# Nanobody substitutions against a DUF2850 domain

A surface that mixes hydrophobic strands with polar, charged loops poses a double problem. A binder must cover the nonpolar side chains while replacing the hydrogen bonds to water that nearby polar groups lose on burial. The DUF2850 domain-containing protein of Vibrio bivalvicida presented such a surface, and the binder was a 123-residue nanobody (VHH).

Target sequence: MLWIEVDAPDYNTDVLFLNERGVYRNERLISTRFLFDGTTVTIKTGQGNYVYQIAGSDNKPLLKRLEPSIPPKRFAKGS

Starting nanobody: QVQLQESGGGLVQPGGSLRLSCAASGDSSSFSLVGWYRQAPGHQRELVAVKARGGGTFYTESVKGRFTISRDNARKMVYLQMNSLKPEDTAVYYCNAIHISTYGGDYDLDQYWGQGTQVTVSS

Predicted starting complex, target first:
Amino acid sequence: MLWIEVDAPDYNTDVLFLNERGVYRNERLISTRFLFDGTTVTIKTGQGNYVYQIAGSDNKPLLKRLEPSIPPKRFAKGS
Amino acid sequence: QVQLQESGGGLVQPGGSLRLSCAASGDSSSFSLVGWYRQAPGHQRELVAVKARGGGTFYTESVKGRFTISRDNARKMVYLQMNSLKPEDTAVYYCNAIHISTYGGDYDLDQYWGQGTQVTVSS
Repeated sequence: MLWIEVDAPDYNTDVLFLNERGVYRNERLISTRFLFDGTTVTIKTGQGNYVYQIAGSDNKPLLKRLEPSIPPKRFAKGS
Repeated sequence: QVQLQESGGGLVQPGGSLRLSCAASGDSSSFSLVGWYRQAPGHQRELVAVKARGGGTFYTESVKGRFTISRDNARKMVYLQMNSLKPEDTAVYYCNAIHISTYGGDYDLDQYWGQGTQVTVSS
């Protein structure tokens, strides 16, 4: 499942990829552990938890980063 | 309307190399993400590689170290260099491009696909 950062500067746009092996950020496996409670994805890393809220609509789903909240980040679902 | 056209597919022996090209035409703007997907007979289309405008990339595990995605924004071209090809790489390869625009806390995502180019790895 591919996610593309929105509102990012042209020179630095993150890509997240989630599969059964874990969570990748820009080719790097950043965690093999994540939890989904129906509305929230929590990614457990060695540097702490990254928490995202699933928002938007079925046609335009959005990941909104809640933790860390600064800087704010949002991701659109790719293909 | 944006059109994507792949080329560079063909028949190659195991261990060989191919370079796929994808030309964007029409009223195309800077794409937020470009990529290559592939589909073998009887399988679902799978992601091979993607490259964000800002440089972020992702490769599926089976092609890491062998395939390289690149883009030439001035010429509106996307490439996939495929080295050390294996019979398992046999598929139709599709170019994909995504344009994201943001406004007022919302966004639009426009997605474009090419028609595909066949890659066959066989002795």

All structures and changes in binding described here were predicted by computation, and none was measured. Numbering runs sequentially along each chain rather than following an antibody scheme. Every round was built on and compared with the template, the best design up to that point. The first template was the starting nanobody, which could not be placed on the target with confidence.

## Round 1: T57Q

T57Q, in CDR2, was predicted to be neutral. Glutamine offered a longer, more flexible polar side chain than threonine, but the binder's position stayed uncertain, so neither had an identifiable partner. The template was retained.

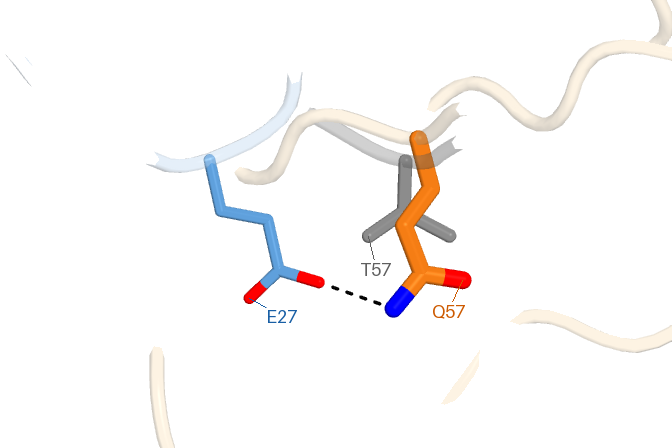
T57Q is shown with target Glu27; in the close-ups, the old side chain is gray, the new one orange and the target's residues blue. Only one of the repeated predictions is pictured each time, with dashes for its possible hydrogen bonds; a bond that most other predictions lack is treated as absent in the text.

## Round 2: D108F

With D108F in CDR3, predicted binding was unchanged. Trading a negative charge for an aromatic ring still gave no reliable model of the complex, and Asp108 stayed.

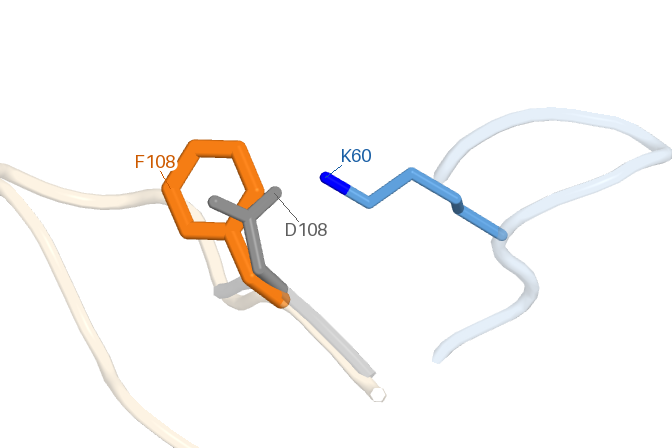
D108F is shown with target Lys60.

## Round 3: R53Y

The CDR2 substitution R53Y was predicted to be tolerated. It replaced a flexible cation with a phenol ring, but the binding mode remained unresolved and the template kept Arg53.

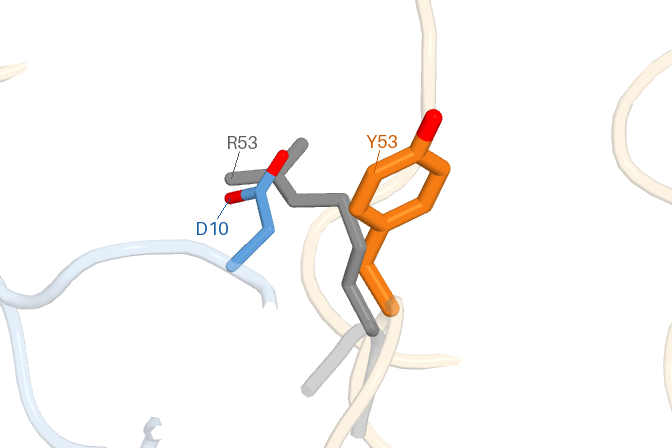
R53Y is drawn with target Asp10.

## Round 4: Y107D/Q111N

The Y107D/Q111N variant was predicted to bind worse and was dropped. CDR3 lost a large aromatic surface, gained a negative charge and had an amide side chain shortened. Neither design docked convincingly, so contacts could not explain the decline or apportion it between the substitutions.

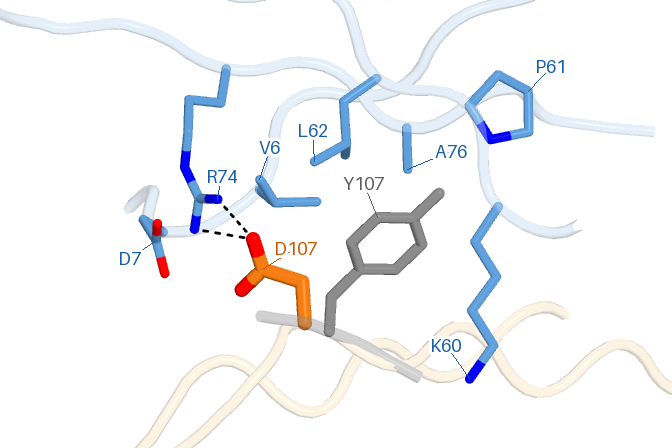
Y107D appears with target Val6, Asp7, Lys60, Pro61, Leu62, Arg74 and Ala76.

## Round 5: G105A

G105A left predicted binding unchanged. The added methyl group would be expected to restrict the CDR3 backbone, but no dependable arrangement on the target emerged. Gly105 remained.

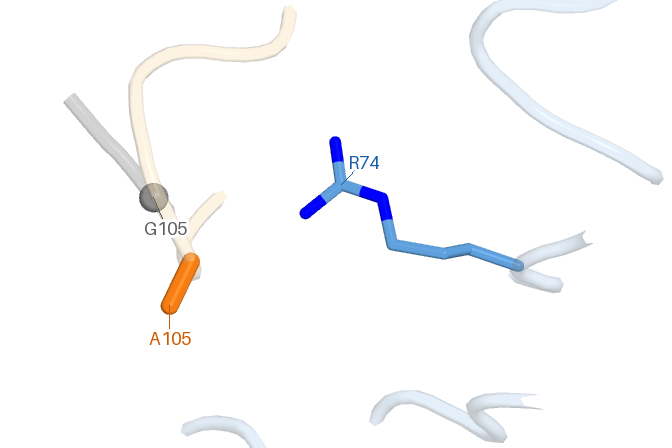
G105A is shown with target Arg74, with the old binder laid onto the new pose.

## Round 6: R53H/D108A

Together, R53H/D108A were predicted to be neutral. The pair removed a full positive charge from CDR2 and a negative one from CDR3 without settling where the binder sat. Neither was carried forward.

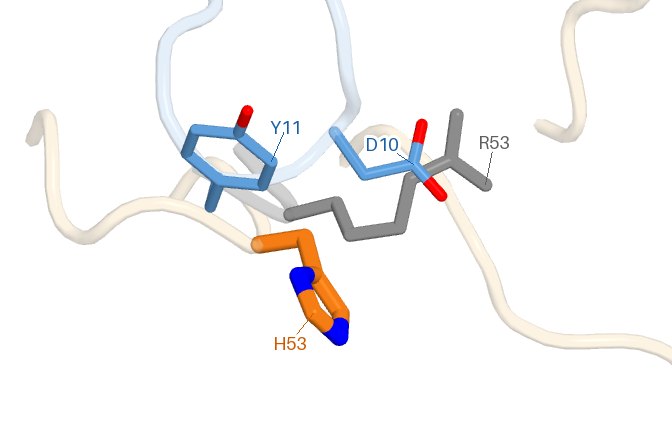
R53H is shown with target Asp10 and Tyr11.

## Round 7: D106A

D106A, which removed a CDR3 carboxylate, was predicted to be tolerated and was not adopted. The complex was still poorly defined, so this said little about the value of that charge in a formed interface.

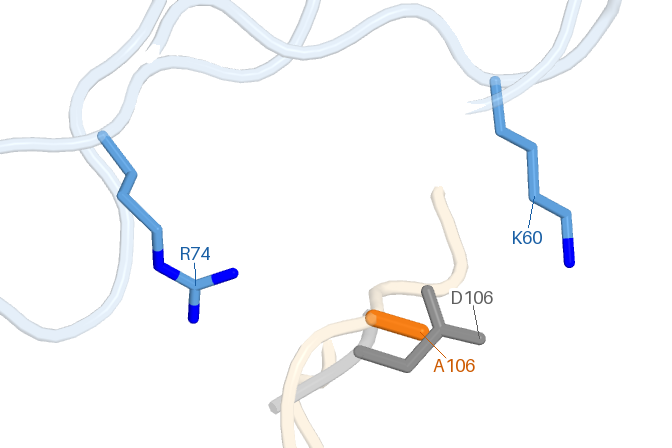
D106A is drawn with target Lys60 and Arg74.

## Round 8: G56N

With G56N in CDR2, the modelled interface improved, and the variant became the template. The binder now took up a well-defined position. Its Asn56 hydrogen-bonded to target Asn12 and to the backbone of target Thr13, and rested against target Asn26.

Glycine has no side chain to offer these polar loops, whereas a short amide can both donate and accept hydrogen bonds. That match probably helped to fix CDR2 in place.

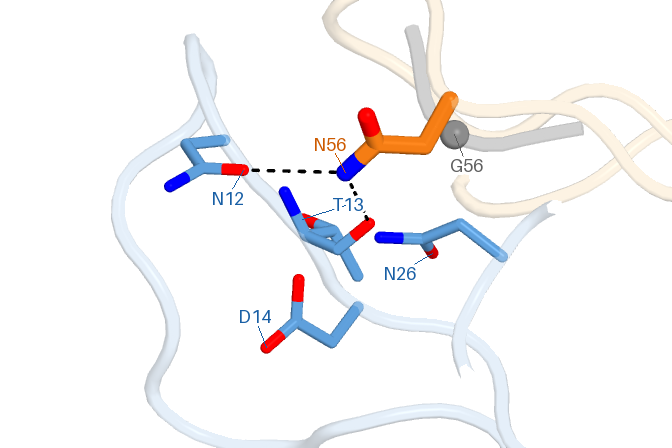
G56N is shown with target Asn12, Thr13, Asp14 and Asn26.

## Round 9: S32V/L33D

S32V/L33D, in CDR1, was predicted to be deleterious. In the template, binder Ser32 had no consistent partner, while Leu33 lay against target Ile4. The variant could no longer be placed reliably and was discarded. Putting a carboxylate against a hydrophobic strand residue was a plausible cause, although Val32 was never tested separately.

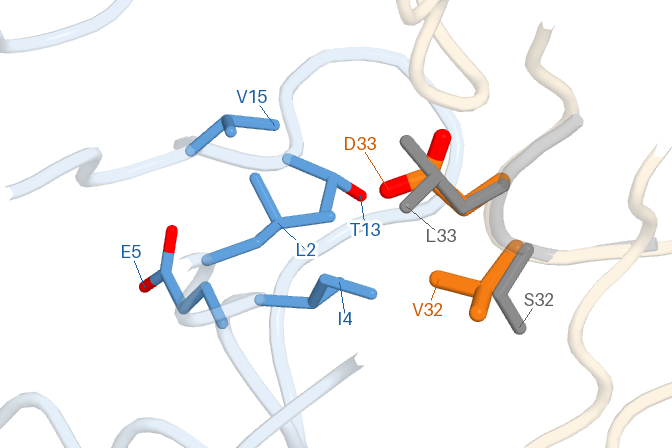
S32V/L33D is shown with target Leu2, Ile4, Glu5, Thr13 and Val15.

## Round 10: Y107S

Predicted binding was greatly reduced by Y107S in CDR3. Binder Tyr107 had packed against target Lys60, Leu62 and Ala76. It had also hydrogen-bonded to the backbone of target Pro61 and, through its own backbone, to Lys60.

With serine, the defined binding mode disappeared. Serine kept a hydroxyl but had neither the reach nor the nonpolar surface of tyrosine, suggesting that the ring anchored CDR3. The template kept Tyr107.

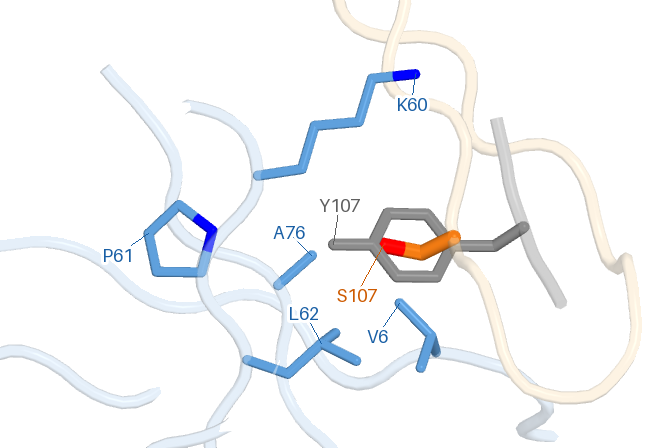
Y107S appears with target Val6, Lys60, Pro61, Leu62 and Ala76.

## Round 11: Y103F

Y103F, also in CDR3, was predicted to be neutral. Binder Tyr103 only grazed target Lys60, and phenylalanine made no lasting contact, so the hydroxyl appeared to contribute little. Elsewhere, binder Arg53 gained a main-chain hydrogen bond with target Thr13, while binder Thr57 and Tyr59 stopped packing against target Glu27. The template did not change.

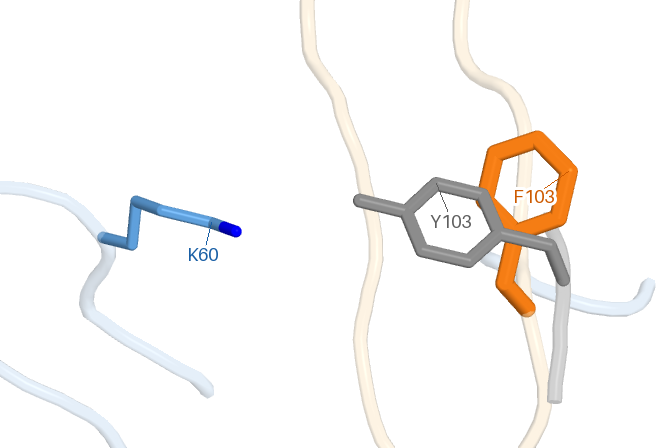
Y103F is drawn with target Lys60.

## Round 12: N96H

Predicted binding was unchanged by N96H at the base of CDR3, and Asn96 was retained. Both asparagine and histidine merely brushed target Ser79, which probably explained the indifference. Binder Arg53 gained a main-chain hydrogen bond with target Thr13 and binder Tyr107 reached target Val6, but framework Leu47 lost contact with target Leu2.

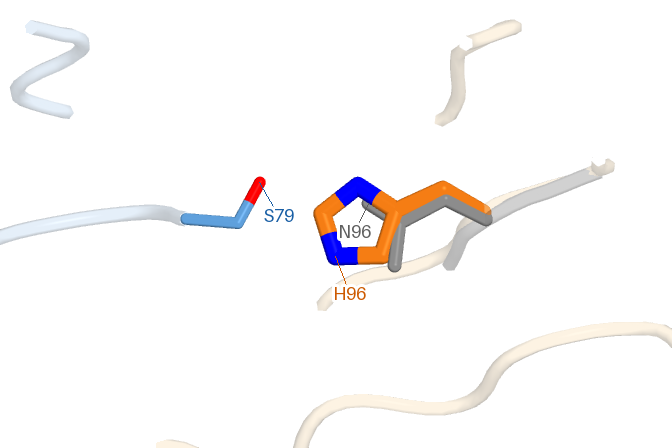
N96H is shown with target Ser79.

## Round 13: S32L/Y107F

S32L/Y107F was predicted to be beneficial, and both substitutions entered the template. In CDR1, Leu32 packed against target Ile4, where serine had made no regular contact. In CDR3, Phe107 gave up the hydrogen bond to the backbone of target Pro61. It kept the contacts with target Lys60, Leu62 and Ala76, including its backbone hydrogen bond to Lys60, and added packing against Val6 and Arg74.

Binder Ile100 lost contact with target Ile4, and the salt bridge from binder Asp108 to target Lys60 disappeared. Better nonpolar coverage may have outweighed these losses, but neither substitution could be credited alone. Taken with round 10, the result suggested that position 107 needed its ring more than its hydroxyl.

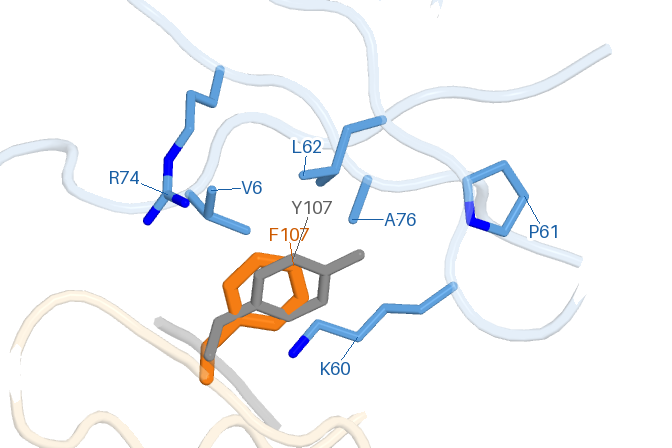
Y107F is shown with target Val6, Lys60, Pro61, Leu62, Arg74 and Ala76.

## Round 14: T57Q

T57Q, tried again on the current template, was predicted to be advantageous and was carried forward. Binder Thr57 had hydrogen-bonded to target Glu27, both between the main chains and through a side-chain interaction. Gln57 preserved these bonds and also packed against Glu27, although binder Arg53 lost a backbone hydrogen bond to target Thr13.

The longer side chain probably let glutamine lie along the glutamate while still bonding to it. The same substitution had been neutral in round 1, perhaps because CDR2 then had no settled position from which to make this contact.

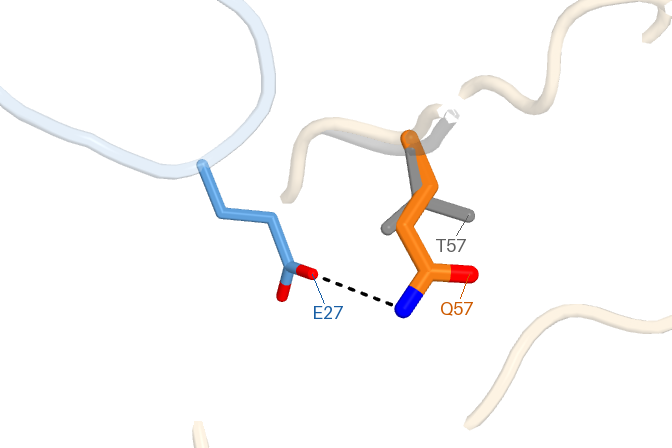
T57Q is drawn with target Glu27.

## Round 15: L33I

The modelled interface deteriorated with L33I in CDR1. Isoleucine packed against target Ile4 as leucine had, but its surroundings shifted. Binder Leu32 moved from target Ile4 to Thr13, binder Ala52 lost Thr13, and binder Phe107 lost target Val6. New contacts from binder Ile98 to target Ile4 and a hydrogen bond from binder Glu61 to target Tyr24 apparently did not compensate.

Isoleucine branches closer to the backbone, which may have disturbed the neighbouring packing. Shape seemed to matter here as well as hydrophobicity, and Leu33 stayed.

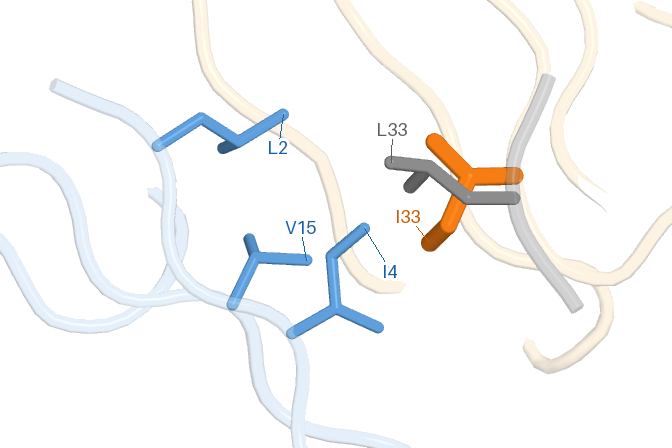
L33I is shown with target Leu2, Ile4 and Val15.

## Round 16: Q111T

The CDR3 variant Q111T was predicted to bind better and became the template. Binder Gln111 had hydrogen-bonded to Ser79, the last residue of the target chain. Thr111 made only marginal contact, and binder Asn96 formed a hydrogen bond to Ser79 instead. The shorter side chain may have made room for Asn96, though this exchange of partners did not clearly explain the gain.

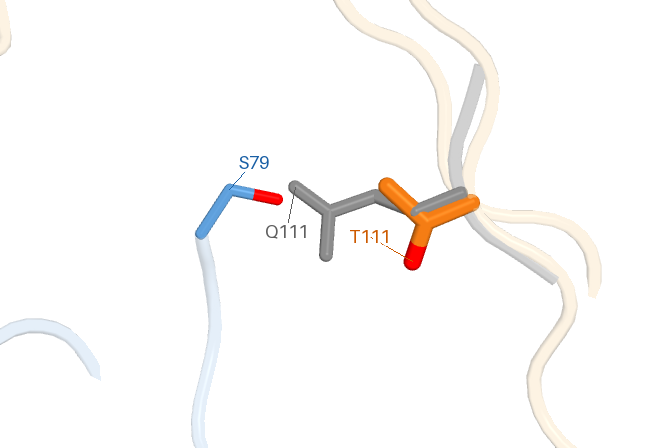
Q111T appears with target Ser79.

## Round 17: A52N

A52N, in CDR2, was predicted to be severely damaging and was rejected. Binder Ala52 had rested against target Thr13. Asn52 hydrogen-bonded to that residue's side chain and backbone and packed against target Val15. However, binder Asn56 lost its hydrogen bonds to target Asn12 and Asp14, and binder Phe58 lost contact with target Asn26.

The larger side chain probably displaced the rest of CDR2, making new local bonds at the expense of a more valuable network.

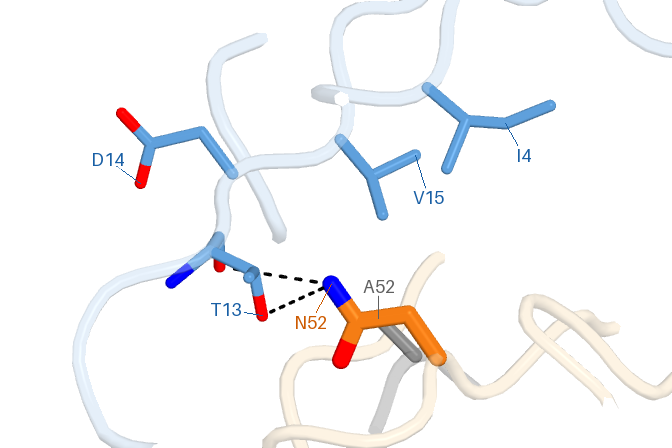
A52N is shown with target Ile4, Thr13, Asp14 and Val15.

## The final design

The best design was the template from round 16, carrying S32L/G56N/T57Q/Y107F/Q111T. It was predicted to bind far better than the starting nanobody, and its interface was modelled with confidence.

Final nanobody: QVQLQESGGGLVQPGGSLRLSCAASGDSSSFLLVGWYRQAPGHQRELVAVKARGGNQFYTESVKGRFTISRDNARKMVYLQMNSLKPEDTAVYYCNAIHISTYGGDFDLDTYWGQGTQVTVSS

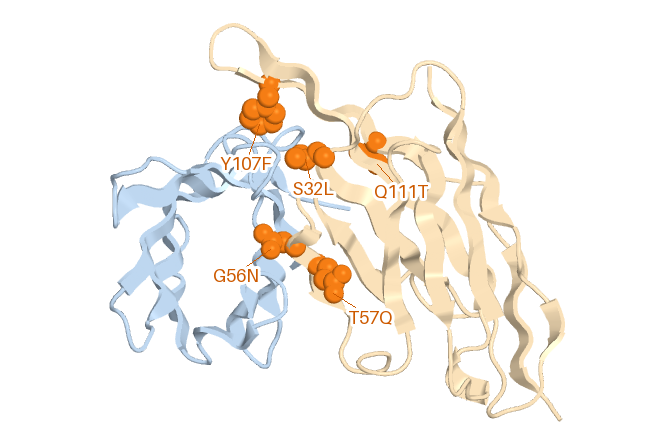
The whole final complex is shown with the target pale blue, the binder pale orange and the side chains that differ from the start as orange spheres.

## What the predictions favored

On the target's polar loops, the predictions favored amides in CDR2: binder Asn56 bonding to target Asn12, Thr13 and Asp14, and binder Gln57 alongside target Glu27. They also favored a small residue at binder position 52, against target Thr13.

On the hydrophobic strands, they favored leucines at binder positions 32 and 33 over target Ile4. Binder position 107 called for an aromatic ring among target Val6, Lys60, Leu62, Arg74 and Ala76. Near target Ser79, threonine was preferred to glutamine at binder position 111, with binder Asn96 supplying the hydrogen bond.

The final model also had salt bridges from binder Arg53 to target Asp10 and from binder Asp106 to target Lys60, though these positions were varied only before the binding mode was defined. Binder Leu47 and Val50 covered target Leu2, and binder Phe58 lay against target Phe17, Tyr24 and Asn26, all untested by substitution.

The predictions argued against a small polar residue at binder position 107, isoleucine at 33 and, less certainly, an acid at either. They also disfavored enlarging Ala52 to asparagine, whose extra hydrogen bonds came at the cost of those made by Asn56.